Changes to an antibody Fv against a Flavobacteriales HTH domain-containing protein

The binder covers a mostly helical patch on an HTH domain-containing protein from Flavobacteriales. The patch runs from an arginine, a tyrosine and a lysine, past two glutamines, to an aspartate, a phenylalanine and a loop asparagine. Nothing here is measured: every structure and outcome is a computed prediction.

Target sequence: MRIRTIQKLIDLITQENTGNAKKISVLLGISERMVYKYLQILKQDFNAPVVFCRKKNSYVYTEKGNLNLYWQKK

Starting Fv: VH: EVQLVESGGGLVQPGGSLRLSCAASGFSISSYSIHWVRQSPGKGLEWVARILLSRGIIRYADSVKGRFTISADTSKNTAYLQMNSLRAEDTAIYYCSRSLSERMYALDYWGQGTLVTVSS VL: DIQMTQSPILLSASVGDRVTITCRASQDINDFLAWYQQRTNGSPRLLIYSADDLHSGVPSRFSGSRSGTDFTLTISSLQPEDEADYYCQQTGNIPYTFGAGTKVEIK

A model of the two together, with the target as the first chain:
């Protein structure tokens, strides 16, 4: 997982300015398959409520909250 | 060698409780999601619960919410499923398994399972 | 919940045959589809993840493919040890639902 790339995706979703997966692929320089993988990482590993909103033509969060990429001390 | 070993199954009356254990070896449970999946003749394979310790994420199937609790102890490299208020429909073989993003959240290793029978 | 519909329920084939099992998702699941094998008295074993990626240690006669919401597991040349139940599972959306299974028998 490239931290810089996933952070850019998080920022675009927060701004509601991602476009669809094809646009994200171009913006981030990764395959569409990798776009979907990163979206699932946000959903499953970060518990983020991300969905695609057709009206906004963007992935958006459906709840208010913050997404944190914290190192978790064991 | 990756291994998952379930234990704690048995016969219990409706309304009773059981605690299942999933002892892991060959990997650290803190690096993976650990899942419980059950299998019964009536419902087939059914996902039950997931824990990702590193981020404190826990999710349950609706059929078990409020009754089952997934947890883990990293010092013993073991996950648990506390099952309360058991019902006949909870009768199944319970497997533990693991997932990670590198396998697109597929369940890449499974234990041998432990049988839970809920019957009066 | 996403329903995963497998067909056929039962498949009888000879050693050496090409075997095809299908799984249809009730909605778009992208590539988040896994295939498992379960032999009699065994636990499930991962064969294919991400629709078409072969898991480590799985023989190359197993392959997966996707067309929209239709997914296929293929065994190119059936072997005696392939007699088992086969399950698909979607891995993207809670609950992570499984298909009802396909039993493959050697005739």
């Amino acid at each position: 997982m490239r931290i810089r790339t996933i952070q850019k995706l998080i920022d675009l979703i927060t701004q509601e300015n991602t476009g669809n997966a094809k646009k994200i692929s171009v913006l981030l320089g990764i395959s569409e398959r990798m776009v979907y993988k990163y979206l699932q990482i946000l959903k499953q590993d970060f518990n983020a409520p991300v969905v695609f909103c057709r009206k906004k033509n963007s992935y958006v969060y459906t709840e208010k909250g913050n997404l944190n990429l914290y190192w978790q001390k064991k | 060698e990756v291994q998952l070993v379930e234990s704690g199954g048995g016969l219990v009356q409706p309304g009773g409780s059981l605690r299942l254990s999933c002892a892991a070896s060959g990997f650290s449970i803190s690096s993976y999601s650990i899942h419980w999946v059950r299998q019964s003749p009536g419902k087939g394979l059914e996902w039950v619960a997931r824990i990702l310790l590193s981020r404190g994420i826990i999710r349950y199937a609706d059929s078990v919410k409020g009754r089952f609790t997934i947890s883990a102890d990293t010092s013993k490299n073991t996950a648990y499923l506390q099952m309360n208020s058991l019902r006949a429909e909870d009768t199944a073989i319970y497997y533990c398994s693991r997932s990670l993003s590198e396998r697109m959240y597929a369940l890449d290793y499974w234990g041998q399972g432990t049988l839970v029978t809920v019957s009066s | 919940d996403i329903q995963m519909t497998q067909s056929p329920i039962l498949l009888s084939a000879s050693v050496g045959d090409r075997v095809t099992i299908t799984c249809r998702a009730s909605q778009d699941i992208n590539d988040f589809l896994a295939w498992y094998q379960q032999r009699t008295n065994g636990s499930p074993r991962l064969l294919i993840y991400s629709a078409d990626d072969l898991h480590s240690g799985v023989p190359s006669r197993f392959s997966g493919s996707r067309s929209g919401t239709d997914f296929t597991l293929t065994i190119s040349s059936l072997q005696p040890e392939d007699e088992a139940d086969y399950y698909c599972q979607q891995t993207g959306n809670i609950p992570y639902t499984f298909g009802a299974g396909t039993k493959v028998e050697i005739k």

Binder residues are marked VH or VL, and unmarked residues belong to the target. Numbering runs sequentially along each chain and follows no antibody scheme. Each trial alters the parent sequence, meaning the best design so far, and is compared with it.

1. Q: Is the VL F32I/G92K variant predicted to gain or lose affinity for the target? A: It is predicted to lose a great deal. In the parent sequence, VL F32 in CDR-L1 rests against Y36 and Q40, and the backbone of VL G92 in CDR-L3 hydrogen-bonds to Q40. The variant cannot be placed reliably on the target, so its contacts are unknown. Losing the ring or adding a long, charged side chain could each be responsible. Neither change is kept.

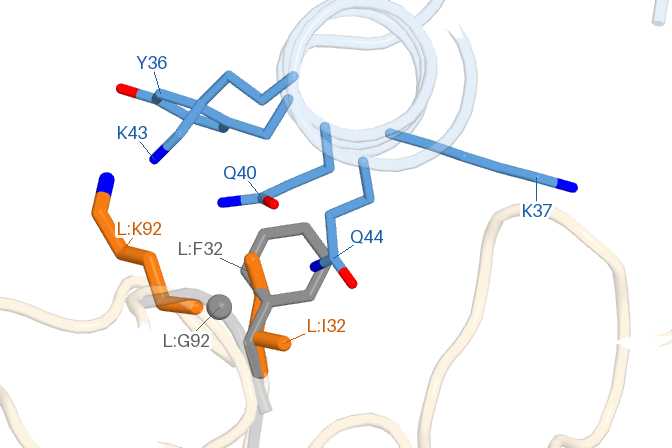
VL F32I/G92K is laid onto the parent pose near Y36, K37, Q40, K43 and Q44, with old side chains gray, new ones orange and target residues blue. Each close-up shows one of several predicted models, with close polar atoms joined by dashes; the text counts only contacts that most of the models share.

2. Q: Is VL Y96F expected to keep, gain or lose binding? A: It is expected to keep about the same binding. VL Y96 in CDR-L3 lies against Q44 and hydrogen-bonds to it. Phenylalanine lacks the hydroxyl and retains only the packing, which suggests that this hydrogen bond adds little. The parent sequence keeps tyrosine.

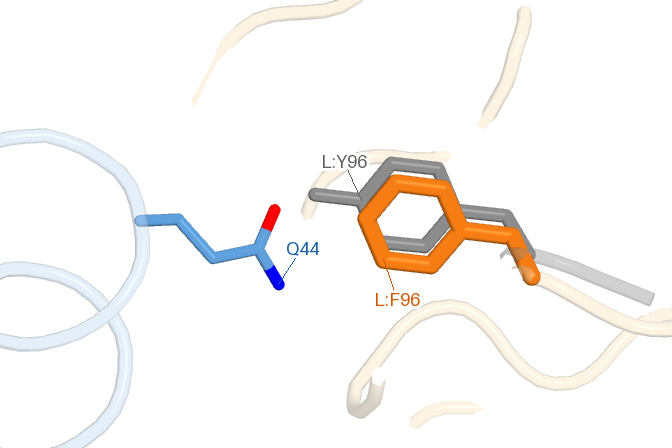
VL Y96F is shown beside Q44.

3. Q: Does VL G92L reduce the predicted affinity? A: Yes, sharply. The backbone hydrogen bond to Q40 disappears, and leucine only grazes Q40 and Q44. Neighboring VL N93 also loses its hydrogen bond to K43. The branched side chain may unsettle the loop without supplying useful packing in return. Glycine stays.

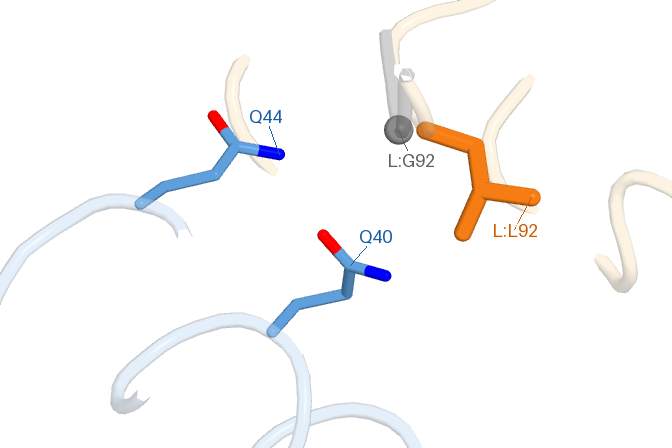
VL G92L is shown with Q40 and Q44.

4. Q: Can VH M104F/VL D53E be regarded as beneficial for engaging the target? A: Yes, the pair is predicted to help. In CDR-H3, VH M104 packs against K37, while phenylalanine reaches both K37 and R33. In CDR-L2, VL E53 preserves the salt bridge that aspartate makes with R33. VH Y105 also gains a hydrogen bond to the I41 backbone. A flat ring plausibly suits the long arginine and lysine side chains, but the trial does not separate the two changes. Both enter the parent sequence.

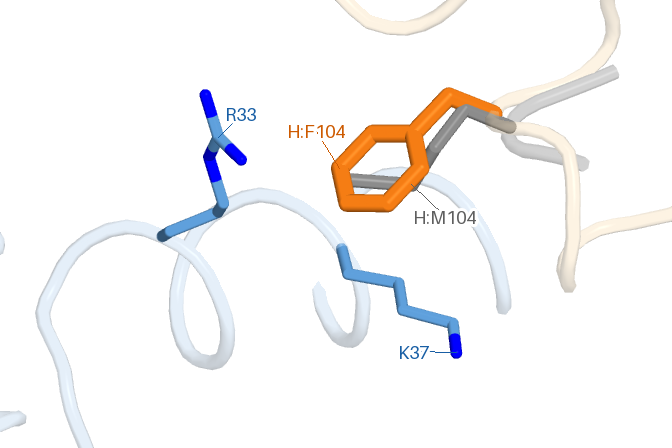
VH M104F is shown with R33 and K37.

5. Q: Does VH F104L/Y105I gain or lose affinity? A: It loses heavily in predicted affinity. In the parent sequence, VH F104 covers R33 and K37, while VH Y105 contacts Q40, I41, Q44 and D45, hydrogen-bonding to D45 and the I41 backbone. No dependable pose emerges for the variant. Aliphatic side chains offer neither ring faces nor a hydroxyl, which probably matters, although the loss cannot be assigned to either position alone. Both changes are dropped.

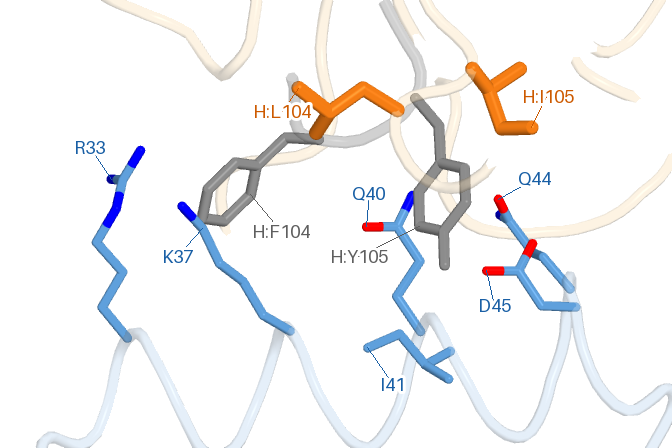
VH F104L/Y105I is shown with R33, K37, Q40, I41, Q44 and D45.

6. Q: Should VL N30H be expected to keep, gain or lose binding? A: It is expected to gain binding. Both asparagine and histidine sit against Y36 from CDR-L1, and the only other difference is a lost hydrogen bond between the VL G92 backbone and K43. The imidazole ring may meet the tyrosine better than an amide does, but the contacts alone do not explain the gain. VL H30 is carried forward.

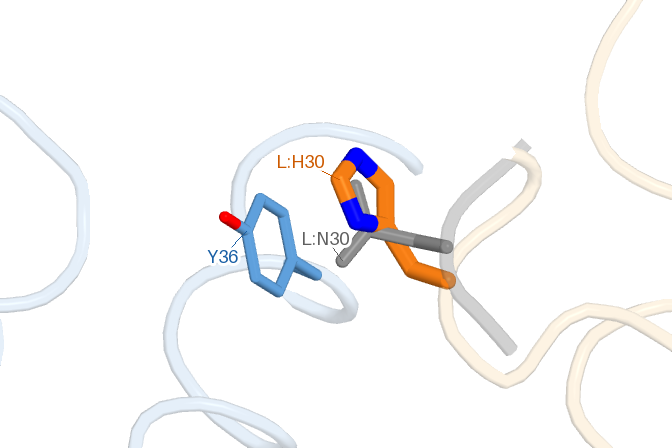
VL N30H is shown beside Y36.

7. Q: Does VL G92F/I94Y reduce affinity for the target? A: No, it raises the predicted affinity. VL F92 keeps the backbone hydrogen bond to Q40, adds another to Q44 and packs against Q40. VL Y94 just brushes Q44, where isoleucine has no lasting contact. Meanwhile VH I57 loses touch with F46, and VH Y105 gives up its Q40 packing and its bond to the I41 backbone. A flat ring may fit VL position 92 better than leucine does, but the second change and the different parent sequence leave that unproven. Both changes are kept.

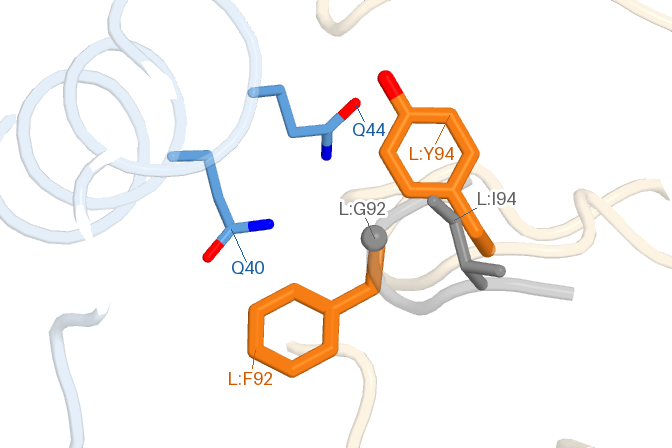
VL G92F/I94Y is shown with Q40 and Q44.

8. Q: Can VL F92W be counted as beneficial? A: No, it makes little difference to predicted binding. Tryptophan retains both backbone hydrogen bonds and the Q40 packing, and it also reaches Y36. The site appears to accept either aromatic side chain, with no evident reward for the extra contact. VL F92 stays.

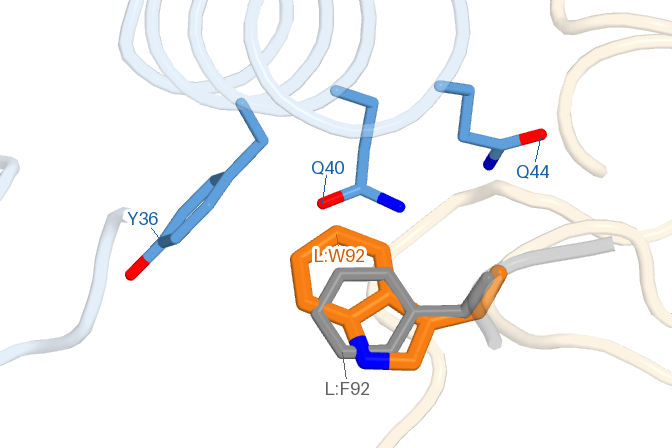
VL F92W is shown with Y36, Q40 and Q44.

9. Q: Does the VH R55E variant gain or lose affinity? A: Its computed affinity falls steeply. VH R55 in CDR-H2 lies against D45 and F46, whereas glutamate makes no stable contact with the target. A likely reason is that the change removes this packing and brings a negative charge toward the acidic D45. Arginine is retained.

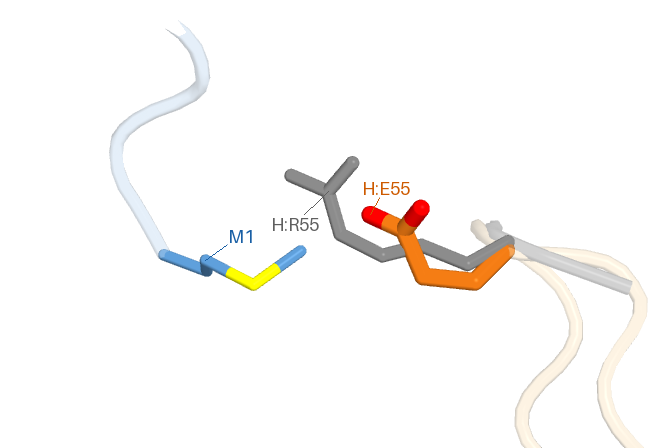
VH R55E is shown with target M1, with the parent binder laid onto the variant's pose.

10. Q: Is VH F104W likely to keep, gain or lose binding? A: It is predicted to keep about the same binding. Tryptophan lies against R33 and K37 just as phenylalanine does, so a single ring seems sufficient here. The parent sequence keeps VH F104.

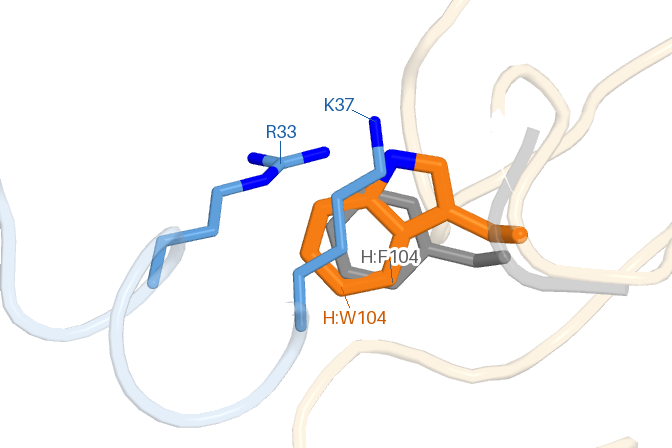
VH F104W is shown with R33 and K37.

11. Q: Does VH R50K/VL D31E reduce the modelled affinity? A: Yes, it does. VH R50 in CDR-H2 forms a salt bridge with D45 and a hydrogen bond to the Q44 backbone, while lysine merely skims Q44. In CDR-L1, VL E31 keeps aspartate's packing against R33 but not its salt bridge. New hydrogen bonds from VH R59 to N47 and VH Y105 to the I41 backbone do not compensate, nor does renewed VH Y105 packing against Q40. Both changes preserve charge, so side-chain geometry apparently matters at one or both sites. Neither is kept.

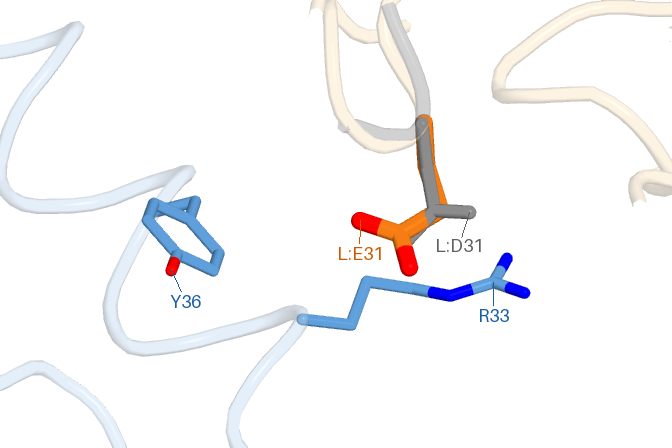
VL D31E is shown with R33 and Y36.

12. Q: Can VL S50H be regarded as helpful for engaging the target? A: No, it is predicted to be detrimental. Like serine, histidine at this CDR-L2 position hydrogen-bonds to R33 through both backbone and side chain, and it adds packing. However, R33 loses its salt bridge with VL E53 and its contact with VH F104. The larger residue seems to displace more useful partners. Serine stays.

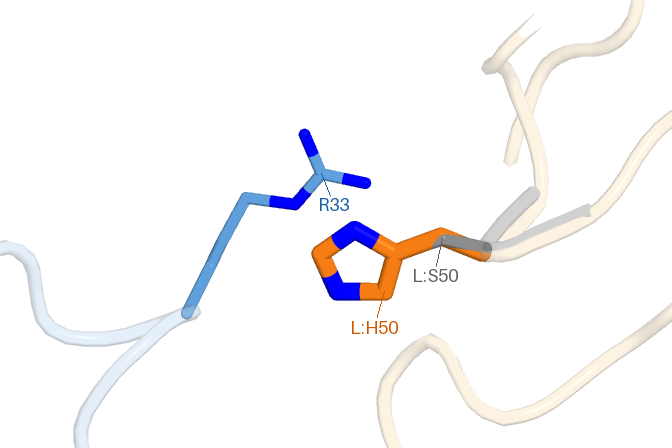
VL S50H is shown beside R33.

13. Q: Does VH Y105H/VL H30G gain or lose affinity? A: It suffers a large predicted loss. In the parent sequence, VH Y105 packs against Q44 and D45 and hydrogen-bonds to D45 and the Q40 backbone, while VL H30 meets Y36. The variant's placement is too uncertain to reveal contacts. Histidine may be too short to replace tyrosine, and glycine offers Y36 no side chain, but their shares of the loss are unknown. Both changes are discarded.

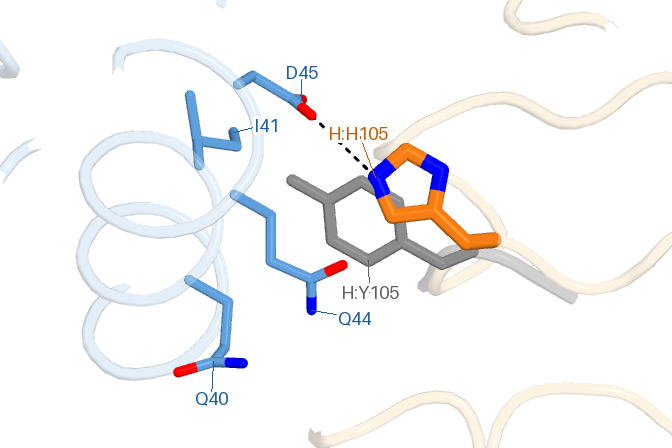
VH Y105H is shown with Q40, I41, Q44 and D45.

14. Q: Would VL D31S keep, gain or lose binding? A: It is expected to keep roughly the same binding. Serine gives up aspartate's salt bridge and packing with R33, leaving only a glancing contact, while VH Y105 regains packing against Q40. This salt bridge therefore looks dispensable, which points to VH R50K as the likelier cause of the loss in trial 11. The parent sequence keeps VL D31.

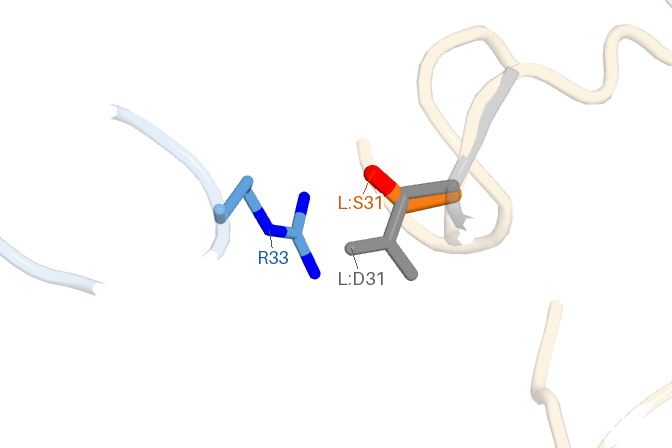
VL D31S is shown beside R33.

15. Q: Does VL F32H/S50Y reduce affinity for the target? A: Yes, predicted affinity drops greatly. VL H32 still meets Q40 but lacks phenylalanine's contact with Y36. VL Y50 rests against R33 without serine's hydrogen bonds, and R33 also loses its salt bridges with VL D31 and VL D52 and its packing with VL D31. Added backbone hydrogen bonds from VL T91 to Q40 and VL F92 to K43, along with VH Y105 packing against Q40, do not offset this. Crowding around R33 would agree with trial 12, though the lost Y36 contact may contribute. Neither change is kept.

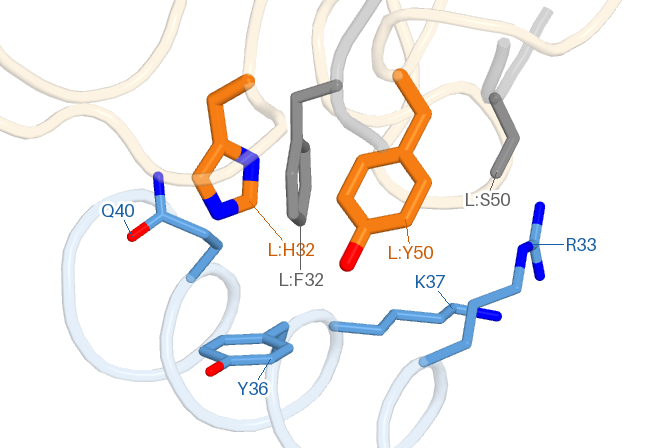
VL F32H/S50Y is shown with R33, Y36, K37 and Q40.

The best design is the one from trial 7, carrying VH M104F and VL N30H/D53E/G92F/I94Y. It is predicted to bind far better than the starting Fv, and its interface is modelled with confidence.

Final Fv: VH: EVQLVESGGGLVQPGGSLRLSCAASGFSISSYSIHWVRQSPGKGLEWVARILLSRGIIRYADSVKGRFTISADTSKNTAYLQMNSLRAEDTAIYYCSRSLSERFYALDYWGQGTLVTVSS VL: DIQMTQSPILLSASVGDRVTITCRASQDIHDFLAWYQQRTNGSPRLLIYSADELHSGVPSRFSGSRSGTDFTLTISSLQPEDEADYYCQQTFNYPYTFGAGTKVEIK

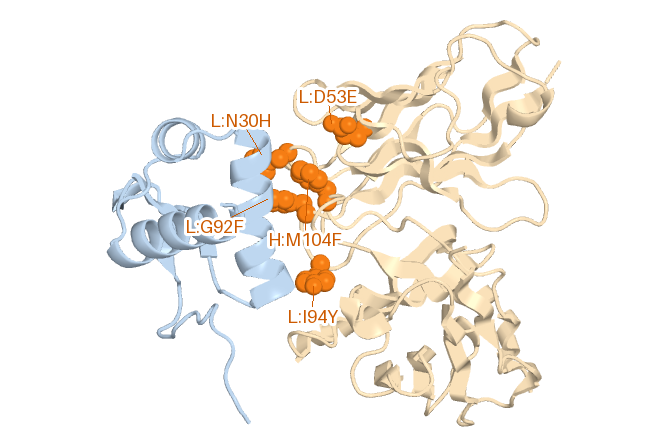
The whole final complex shows the target in pale blue, the binder in pale orange and the side chains that differ from the start as orange spheres.

The predictions favor aromatic side chains along this helical surface: phenylalanine or tryptophan at VH 104 over R33 and K37, histidine at VL 30 and phenylalanine at VL 32 against Y36, and tyrosine at VH 105 beside Q44 and D45. Phenylalanine or tryptophan also suits VL 92, where the backbone hydrogen-bonds to Q40 and Q44. Except at VL 30, the advantage of these rings is inferred from paired changes. At VL 96, tyrosine and phenylalanine serve about equally.

At the acidic end, the predictions favor arginine at VH 55 and probably VH 50, both beside D45. Around R33, they favor a small, hydrogen-bonding serine at VL 50 with acidic residues at VL 52 and VL 53, while the charge at VL 31 appears optional. They disfavor glutamate at VH 55, leucine at VL 92, bulky rings at VL 50 and replacing the rings at VH 104 and VH 105 together with aliphatic side chains.